Interviewer: The target is a DUF892 family protein from Nitrososphaerota, possibly one domain of it: MTLEEGLELIDNYKKGIEKFLETLPEQSVQLGTEMVKTLTMNAKNEIKNLESIEKALKRPPKYESGLSE

The starting binder is a nanobody, numbered sequentially along its chain: EVQLLESGGGEVQPGGSLRLSCAASGFTTGVLVMSWYRQAPGKQREWVSYIQRDGTINYAESVKGRFTISRDNAKNTLYLQMSSLRAEDTAVYYCAKISYFLYDPNGRIQLAVWGQGTLVTVKP

Predicted structure:
């Protein structure tokens, strides 16, 4: 798996979670407000985690340069 | 296709106990929460308890200390152990599975799959 392929998989996963978030408010009557609140918080946290992984994957590996000496 | 089937309902005296089961079939990715809901005659469906993917558990205030949710991942089964039952617990109990990537046969996003329900009757 290339870096570009990995980043594309993360982006597709994020888009799926964003679609879930967009749909959640419509389900407040069926799921209840406590469940919607919990799911909203979990989905937002997962997006933040994915964004942190994206940032880490895009950083150049500076310690590898120092170690190879 | 994901399907959920509840069982274990029945009639019980006040103070009694029942154990509900929810067997899941089919495969889903991105499962977030498995939950129990209930609906008494003439009332709206209300949330009872959930267990999150990471094992975090929560209960509605009306059932805390009396109900215990658990799961057996090897059997793909969710449980609700009900104790100290009261007349107000009489309802049809439903399980639900909530996931990021559930879709109906038409390809539309579907947040939850619901079972058919199992009836619990606590005699007066």
């Amino acid at each position: 798996m290339t870096l570009e392929e990995g980043l594309e998989l993360i982006d597709n996963y994020k888009k799926g979670i964003e679609k879930f978030l967009e749909t959640l408010p419509e389900q407040s009557v069926q799921l209840g407000t406590e469940m919607v609140k919990t799911l909203t918080m979990n989905a937002k946290n997962e997006i933040k985690n994915l964004e942190s992984i994206e940032k880490a994957l895009k950083r150049p590996p500076k310690y590898e340069s120092g170690l190879s000496e | 296709e994901v399907q959920l089937l509840e069982s274990g309902g029945g009639e019980v005296q006040p103070g009694g106990s029942l154990r509900l089961s929810c067997a899941a079939s089919g495969f889903t990715t991105g499962v977030l929460v498995m939950s129990w809901y209930r609906q008494a005659p003439g009332k709206q469906r209300e949330w009872v308890s959930y267990i999150q993917r990471d094992g975090t558990i929560n209960y509605a205030e009306s059932v805390k200390g009396r109900f215990t949710i658990s799961r057996d991942n090897a059997k793909n089964t969710l449980y609700l152990q009900m104790s100290s039952l009261r007349a107000e617990d009489t309802a049809v109990y439903y399980c639900a599975k909530i996931s990021y990537f559930l879709y109906d046969p038409n390809g539309r996003i579907q947040l939850a799959v619901w079972g058919q329900g199992t009836l619990v009757t606590v005699k007066p």

How does it sit?

Designer: It lies against the target's helices. In CDR3, binder I98, Y100 and L111 surround target F20, joined by L32 from CDR1. In CDR2, binder R53 forms a salt bridge with target E46, while framework residues Y37 and W114 meet target L31. These structures, and every verdict on whether binding rises, falls or holds, are computed rather than measured.

Interviewer: Binder I109, in CDR3, rests against target K19. What does I109Y do to the interaction?

Designer: It is predicted to tighten it, and this becomes the best design so far. Tyrosine keeps target K19 and adds F20 and T23, while binder Y100 gains target Y13. The broad ring probably covers more of the helix than isoleucine can.

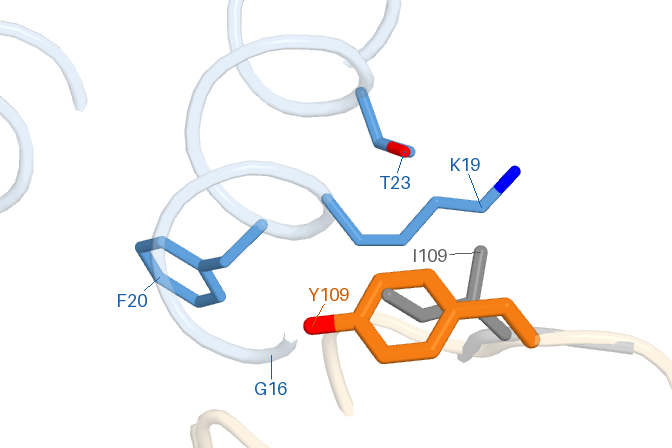
I109Y beside target G16, K19, F20 and T23, with the old side chain gray, the new one orange and target residues blue. The close-ups each come from a single predicted structure, whose polar contacts are dashed; the text goes by what most predictions agree on, which may be fewer bonds.

Interviewer: Binder Y50 touches target M35, and binder Y100 spans target Y13, I17, F20, A43 and E46, hydrogen-bonding to the last. Assume Y50H+Y100I+Y109K, which also replaces the new tyrosine. Is binding predicted to drop?

Designer: Yes, it's predicted to drop sharply. The pose shifts. Binder H50 keeps target M35 and hydrogen-bonds to T38, but binder I100 retains only target F20, and binder K109 has no stable contact. Losing both CDR3 rings plausibly costs much of the packing.

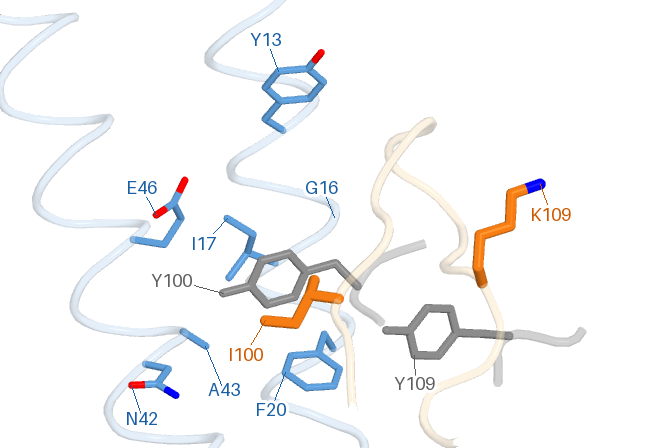
Y100I+Y109K, with target residues including Y13, I17, F20 and E46.

Interviewer: In CDR1, binder T29 has no lasting contact, while L32 touches target F20 and L39. Rate T29F+L32P as positive, negative or null for affinity.

Designer: Strongly negative, by prediction. Neither new residue engages the target, the binder shifts, and the salt bridge to target E46 goes. Proline may distort the loop as well as remove leucine's packing, though this pair cannot separate the two replacements.

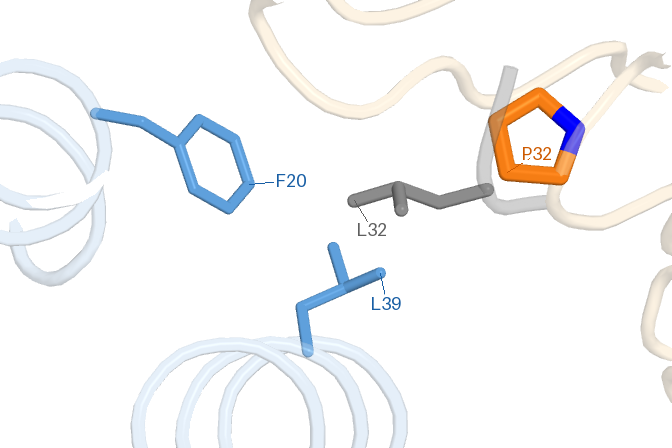
L32P beside target F20 and L39.

Interviewer: Binder L111 lies against target F20, T23, L24 and Q27. Rank L111P against the best design so far: which binds more strongly?

Designer: The design with leucine is predicted to be stronger. Proline keeps target F20 and Q27 but loses T23 and L24, although binder W114 gains target Q30. In this setting, the compact ring seems to fill the patch less well.

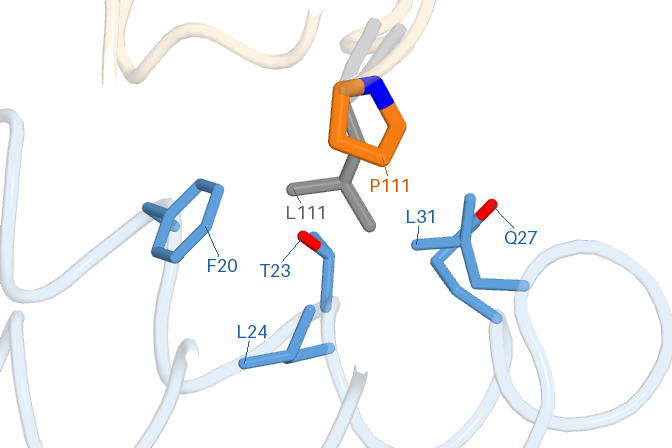
L111P among target F20, T23, L24, Q27 and L31.

Interviewer: Binder Q52, in CDR2, hydrogen-bonds to target N42, and binder Y100 reaches from target Y13 to E46. What does Q52L+Y100R do?

Designer: It greatly loosens the modelled interaction. Leucine cannot make that hydrogen bond and only grazes target N42. Arginine keeps target I17 and F20 and forms a salt bridge with E46, but loses Y13 and A43. The new charge pair apparently cannot repay the combined losses.

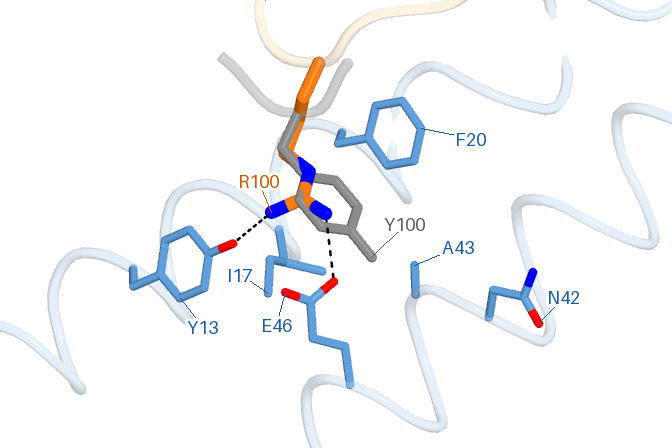
Y100R, with target residues including I17, F20, N42 and E46.

Interviewer: Neither binder T28 in CDR1 nor Q110 in CDR3 has a steady partner on the target. With T28I+Q110T, is binding expected to fall?

Designer: No, it's expected to rise, and both replacements join I109Y in the best design so far. Neither new residue makes a lasting contact, so the contacts don't explain the gain.

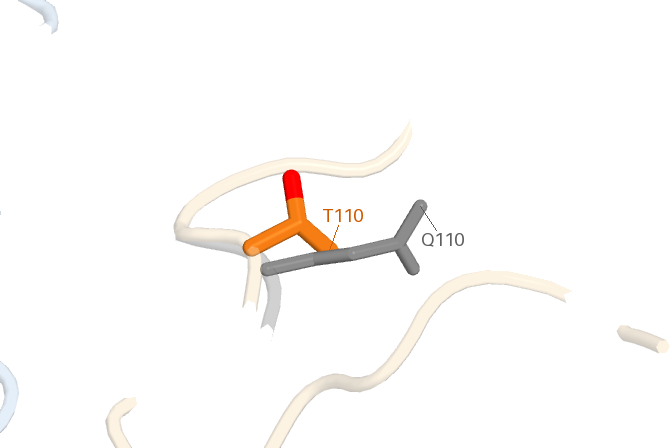
Q110T, with no target residue close enough to be drawn.

Interviewer: Binder T29 and CDR3 residue P105 make no stable contact, while binder L111 still covers target F20, T23, L24 and Q27. How do you rate T29F+P105S+L111P for affinity?

Designer: Positive, in the prediction, and all three are carried forward. This time proline keeps leucine's whole patch. Binder F29 and S105 stay unengaged, and binder Q52 loses its hydrogen bond to target N42. Since L111P alone is unfavorable in the earlier design, the surrounding changes may seat the loop differently, but no single replacement can take the credit.

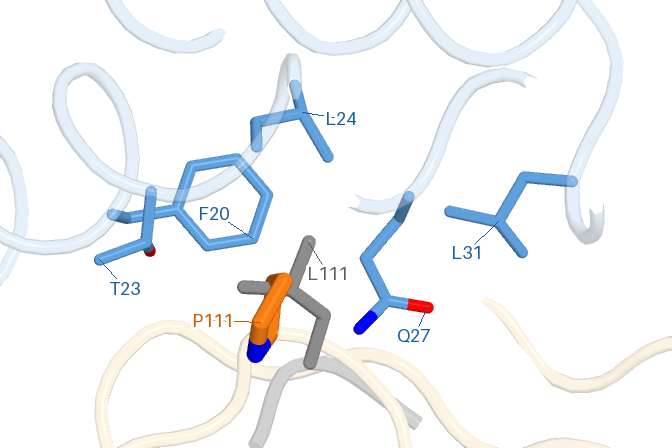
L111P beside target F20, T23, L24, Q27 and L31.

Interviewer: Binder Y50 meets target M35, binder S99 grazes target F20, and binder Y100 retains its broad patch. Which binds more strongly, Y50F+S99Y+Y100R or the best design so far?

Designer: The best design so far, by a wide predicted margin. Binder F50 adds target T38, but binder Y99 still only brushes target F20. Arginine keeps target F20 and pairs with E46, while binder R53 loses its own salt bridge there. The arginine may simply displace an existing charge partner while covering less surface.

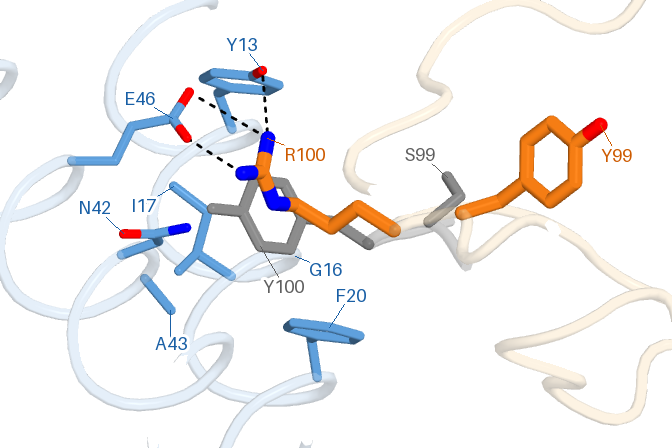
S99Y+Y100R, with target residues including Y13, F20 and E46.

Interviewer: Binder I98 nestles among target F20, M35 and L39, and binder Y109 covers target K19, F20 and T23. What does I98W+Y109L do to the interaction?

Designer: It is predicted to loosen it greatly. Tryptophan touches target L31 and L39 instead, leucine keeps only target K19, and binder Y100 loses its hydrogen bond. Tryptophan may be too bulky for that space, though the lost tyrosine could matter too.

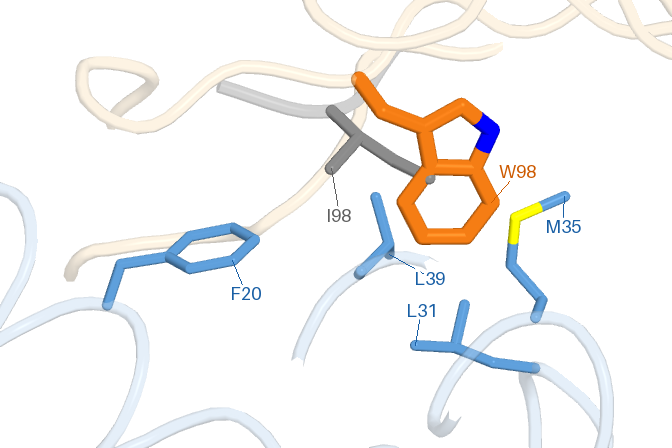
I98W among target F20, L31, M35 and L39.

Interviewer: Binder L32 now touches just target F20, and binder F101, in CDR3, lies on target Y13 and G16. Assume L32F+F101I+Y109T, also replacing the ring over target K19, F20 and T23. Is binding predicted to drop?

Designer: Yes, a steep drop is predicted, with a shifted pose. Binder F32 and T109 hold no contact, and I101 merely skims target F20. Glycine leaves a flat spot on a helix, so target G16 may suit a ring better than a branched side chain.

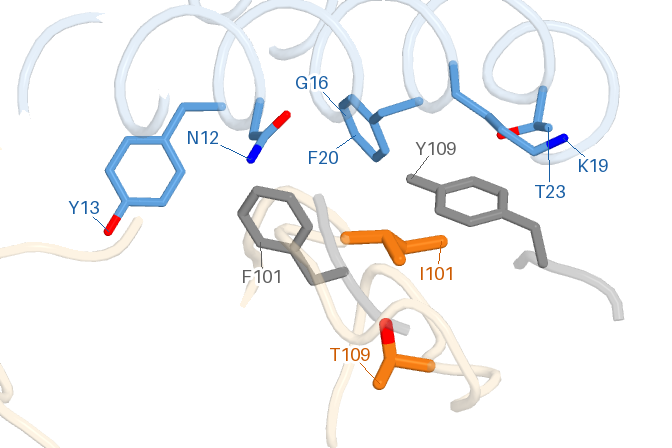
F101I+Y109T, with target residues including Y13, G16, K19 and F20.

Interviewer: Take L32P alone, replacing the CDR1 leucine that touches target F20. Positive, negative or null?

Designer: Strongly negative for computed affinity. Proline loses that contact, binder I98 also leaves target F20, binder Y100 leaves target Y13, and the salt bridge breaks. New contacts with target E34, M35 and T38 don't compensate. This one replacement is enough to do the damage, perhaps because leucine helps position the neighboring loops.

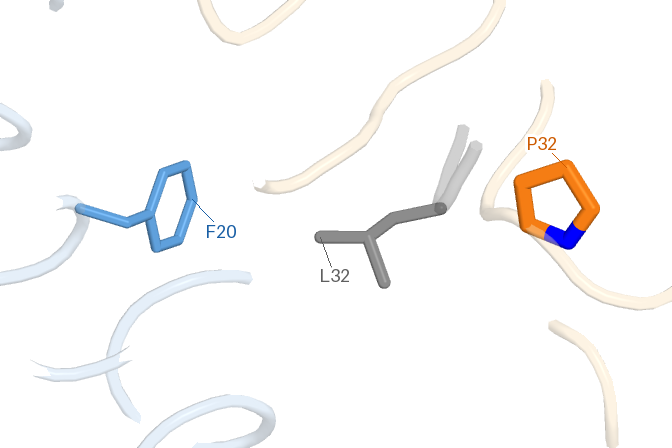
L32P beside target F20.

Interviewer: Binder F101, Y109 and P111 line the target from Y13 to Q27. How does F101L+Y109F+P111R rank against the best design so far?

Designer: The candidate is predicted to bind far more weakly. The pose moves, binder L101 and R111 find no stable partners, and F109 lies on target G16 and F20. A long, charged arginine probably fits poorly by target F20 and L24, although its effect isn't isolated.

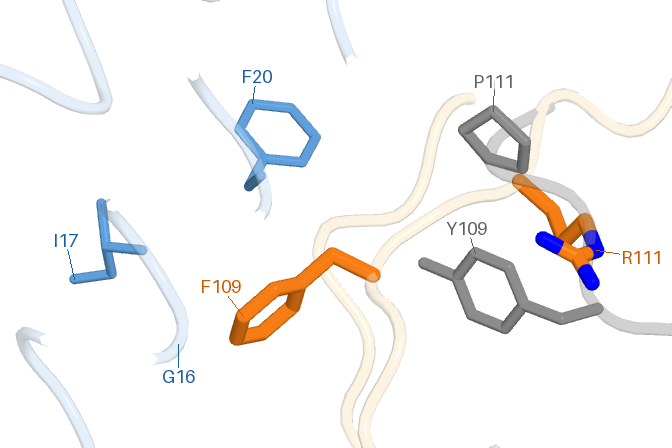
Y109F+P111R near target G16, I17 and F20, with the old binder laid onto the new pose.

Interviewer: Binder S99 only brushes target F20, whereas binder Y100 packs widely and hydrogen-bonds to target E46. What does S99L+Y100N do?

Designer: It loosens the predicted interaction severely. No reliable pose emerges, so the new contacts can't be described. Small, polar asparagine is presumably a poor substitute for tyrosine's ring.

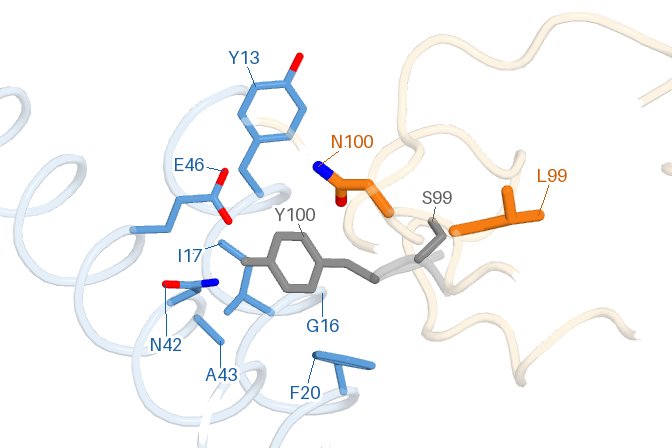
S99L+Y100N, with target residues including Y13, I17, F20 and E46.

Interviewer: Binder L32 touches target F20, binder L102 in CDR3 has no lasting contact, and binder P111 covers target F20, T23, L24 and Q27. With L32P+L102T+P111K, is binding expected to fall?

Designer: Yes, it's expected to fall a long way. Binder P32 just grazes target N42, binder K111 scarcely reaches target Q27, and binder T102 stays unengaged. Binder Y100 also loses target E46. L32P alone could account for a large loss, so the others' share is uncertain.

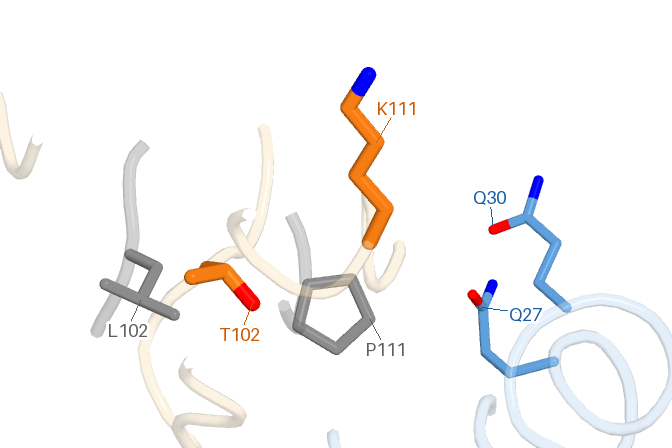
L102T+P111K near target Q27 and Q30, with the old binder laid onto the new pose.

Interviewer: Binder V31, in CDR1, has no steady contact. How do you rate V31T for affinity?

Designer: Null, most likely: predicted binding is about level, and valine stays. Threonine makes no lasting contact either, and its similar shape probably leaves the loop undisturbed.

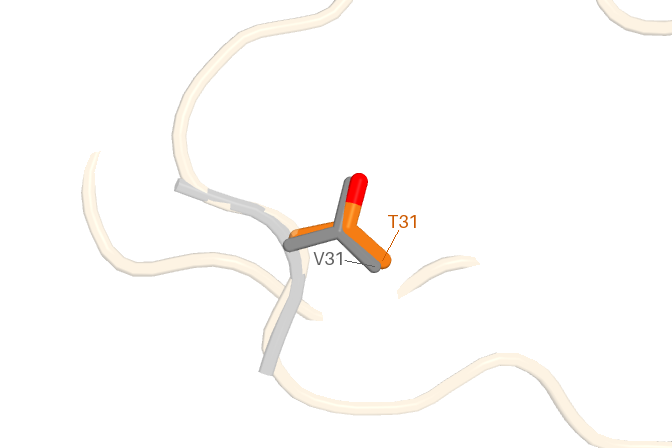
V31T, with no target residue near enough to be drawn.

Interviewer: Binder Y109 spans target K19, F20 and T23. Which binds more strongly, Y109P or the best design so far?

Designer: The design with tyrosine is predicted to be far stronger. Proline touches only target K19, as the original isoleucine does. That suggests the ring's reach to target F20 and T23 matters, and proline may also constrain the backbone awkwardly.

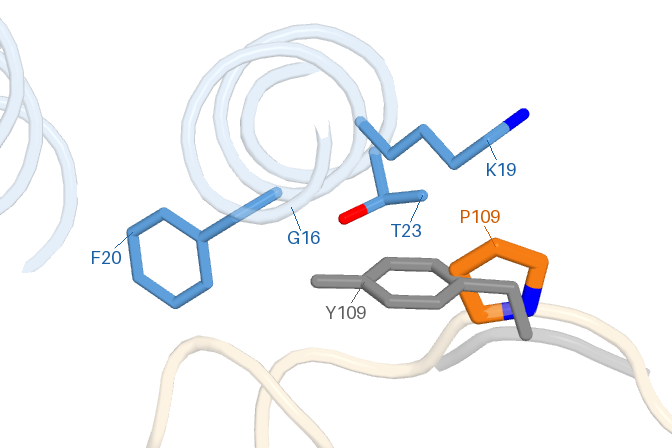
Y109P beside target G16, K19, F20 and T23.

Interviewer: Binder F101 rests on target Y13 and G16, and binder P111 on target F20, T23, L24 and Q27. What does F101M+P111I do?

Designer: It loosens the modelled interaction and isn't kept. Isoleucine preserves proline's contacts, but methionine loses target G16 and hardly meets Y13. The missing ring is the likelier cause, though the replacements come together.

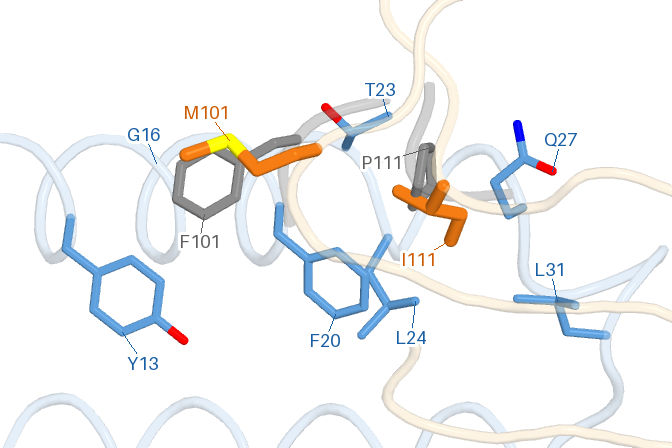
F101M+P111I, with target residues including Y13, G16, F20 and L24.

Interviewer: Which design comes out best overall?

Designer: The one carrying T28I+T29F+P105S+I109Y+Q110T+L111P. It has a confidently modelled interface and is predicted to bind far better than the start: EVQLLESGGGEVQPGGSLRLSCAASGFIFGVLVMSWYRQAPGKQREWVSYIQRDGTINYAESVKGRFTISRDNAKNTLYLQMSSLRAEDTAVYYCAKISYFLYDSNGRYTPAVWGQGTLVTVKP

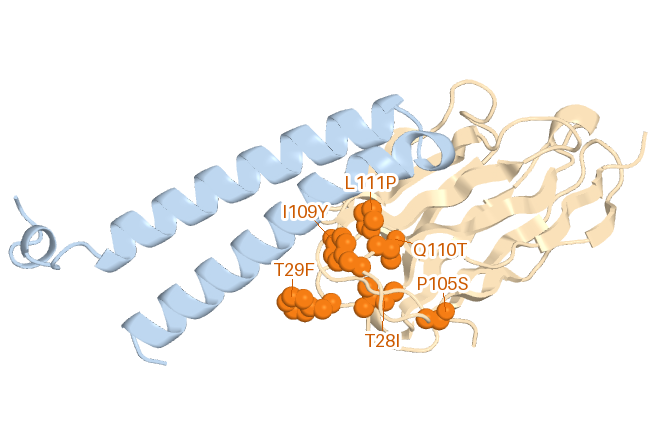
The whole final complex, with the target pale blue, the binder pale orange and side chains that differ from the start as orange spheres.

Interviewer: What does this target want from a binder?

Designer: The predictions favor hydrophobic packing around target F20, with binder leucine at 32, isoleucine at 98 and aromatic rings at 100, 101 and 109. Single replacements support binder L32 and Y109, while the case for the others rests on combinations. Binder 111 suits a nonpolar side chain, with proline favored only in the context of other changes.

Around that core, they favor keeping binder Y100's hydrogen bond and R53's salt bridge to target E46, with binder Y37 and W114 against target L31. They argue against proline at binder 32 or 109 and, less directly, against extra bulk at 98, charge at 100, 109 or 111, and giving up the rings that lie along the target's helices.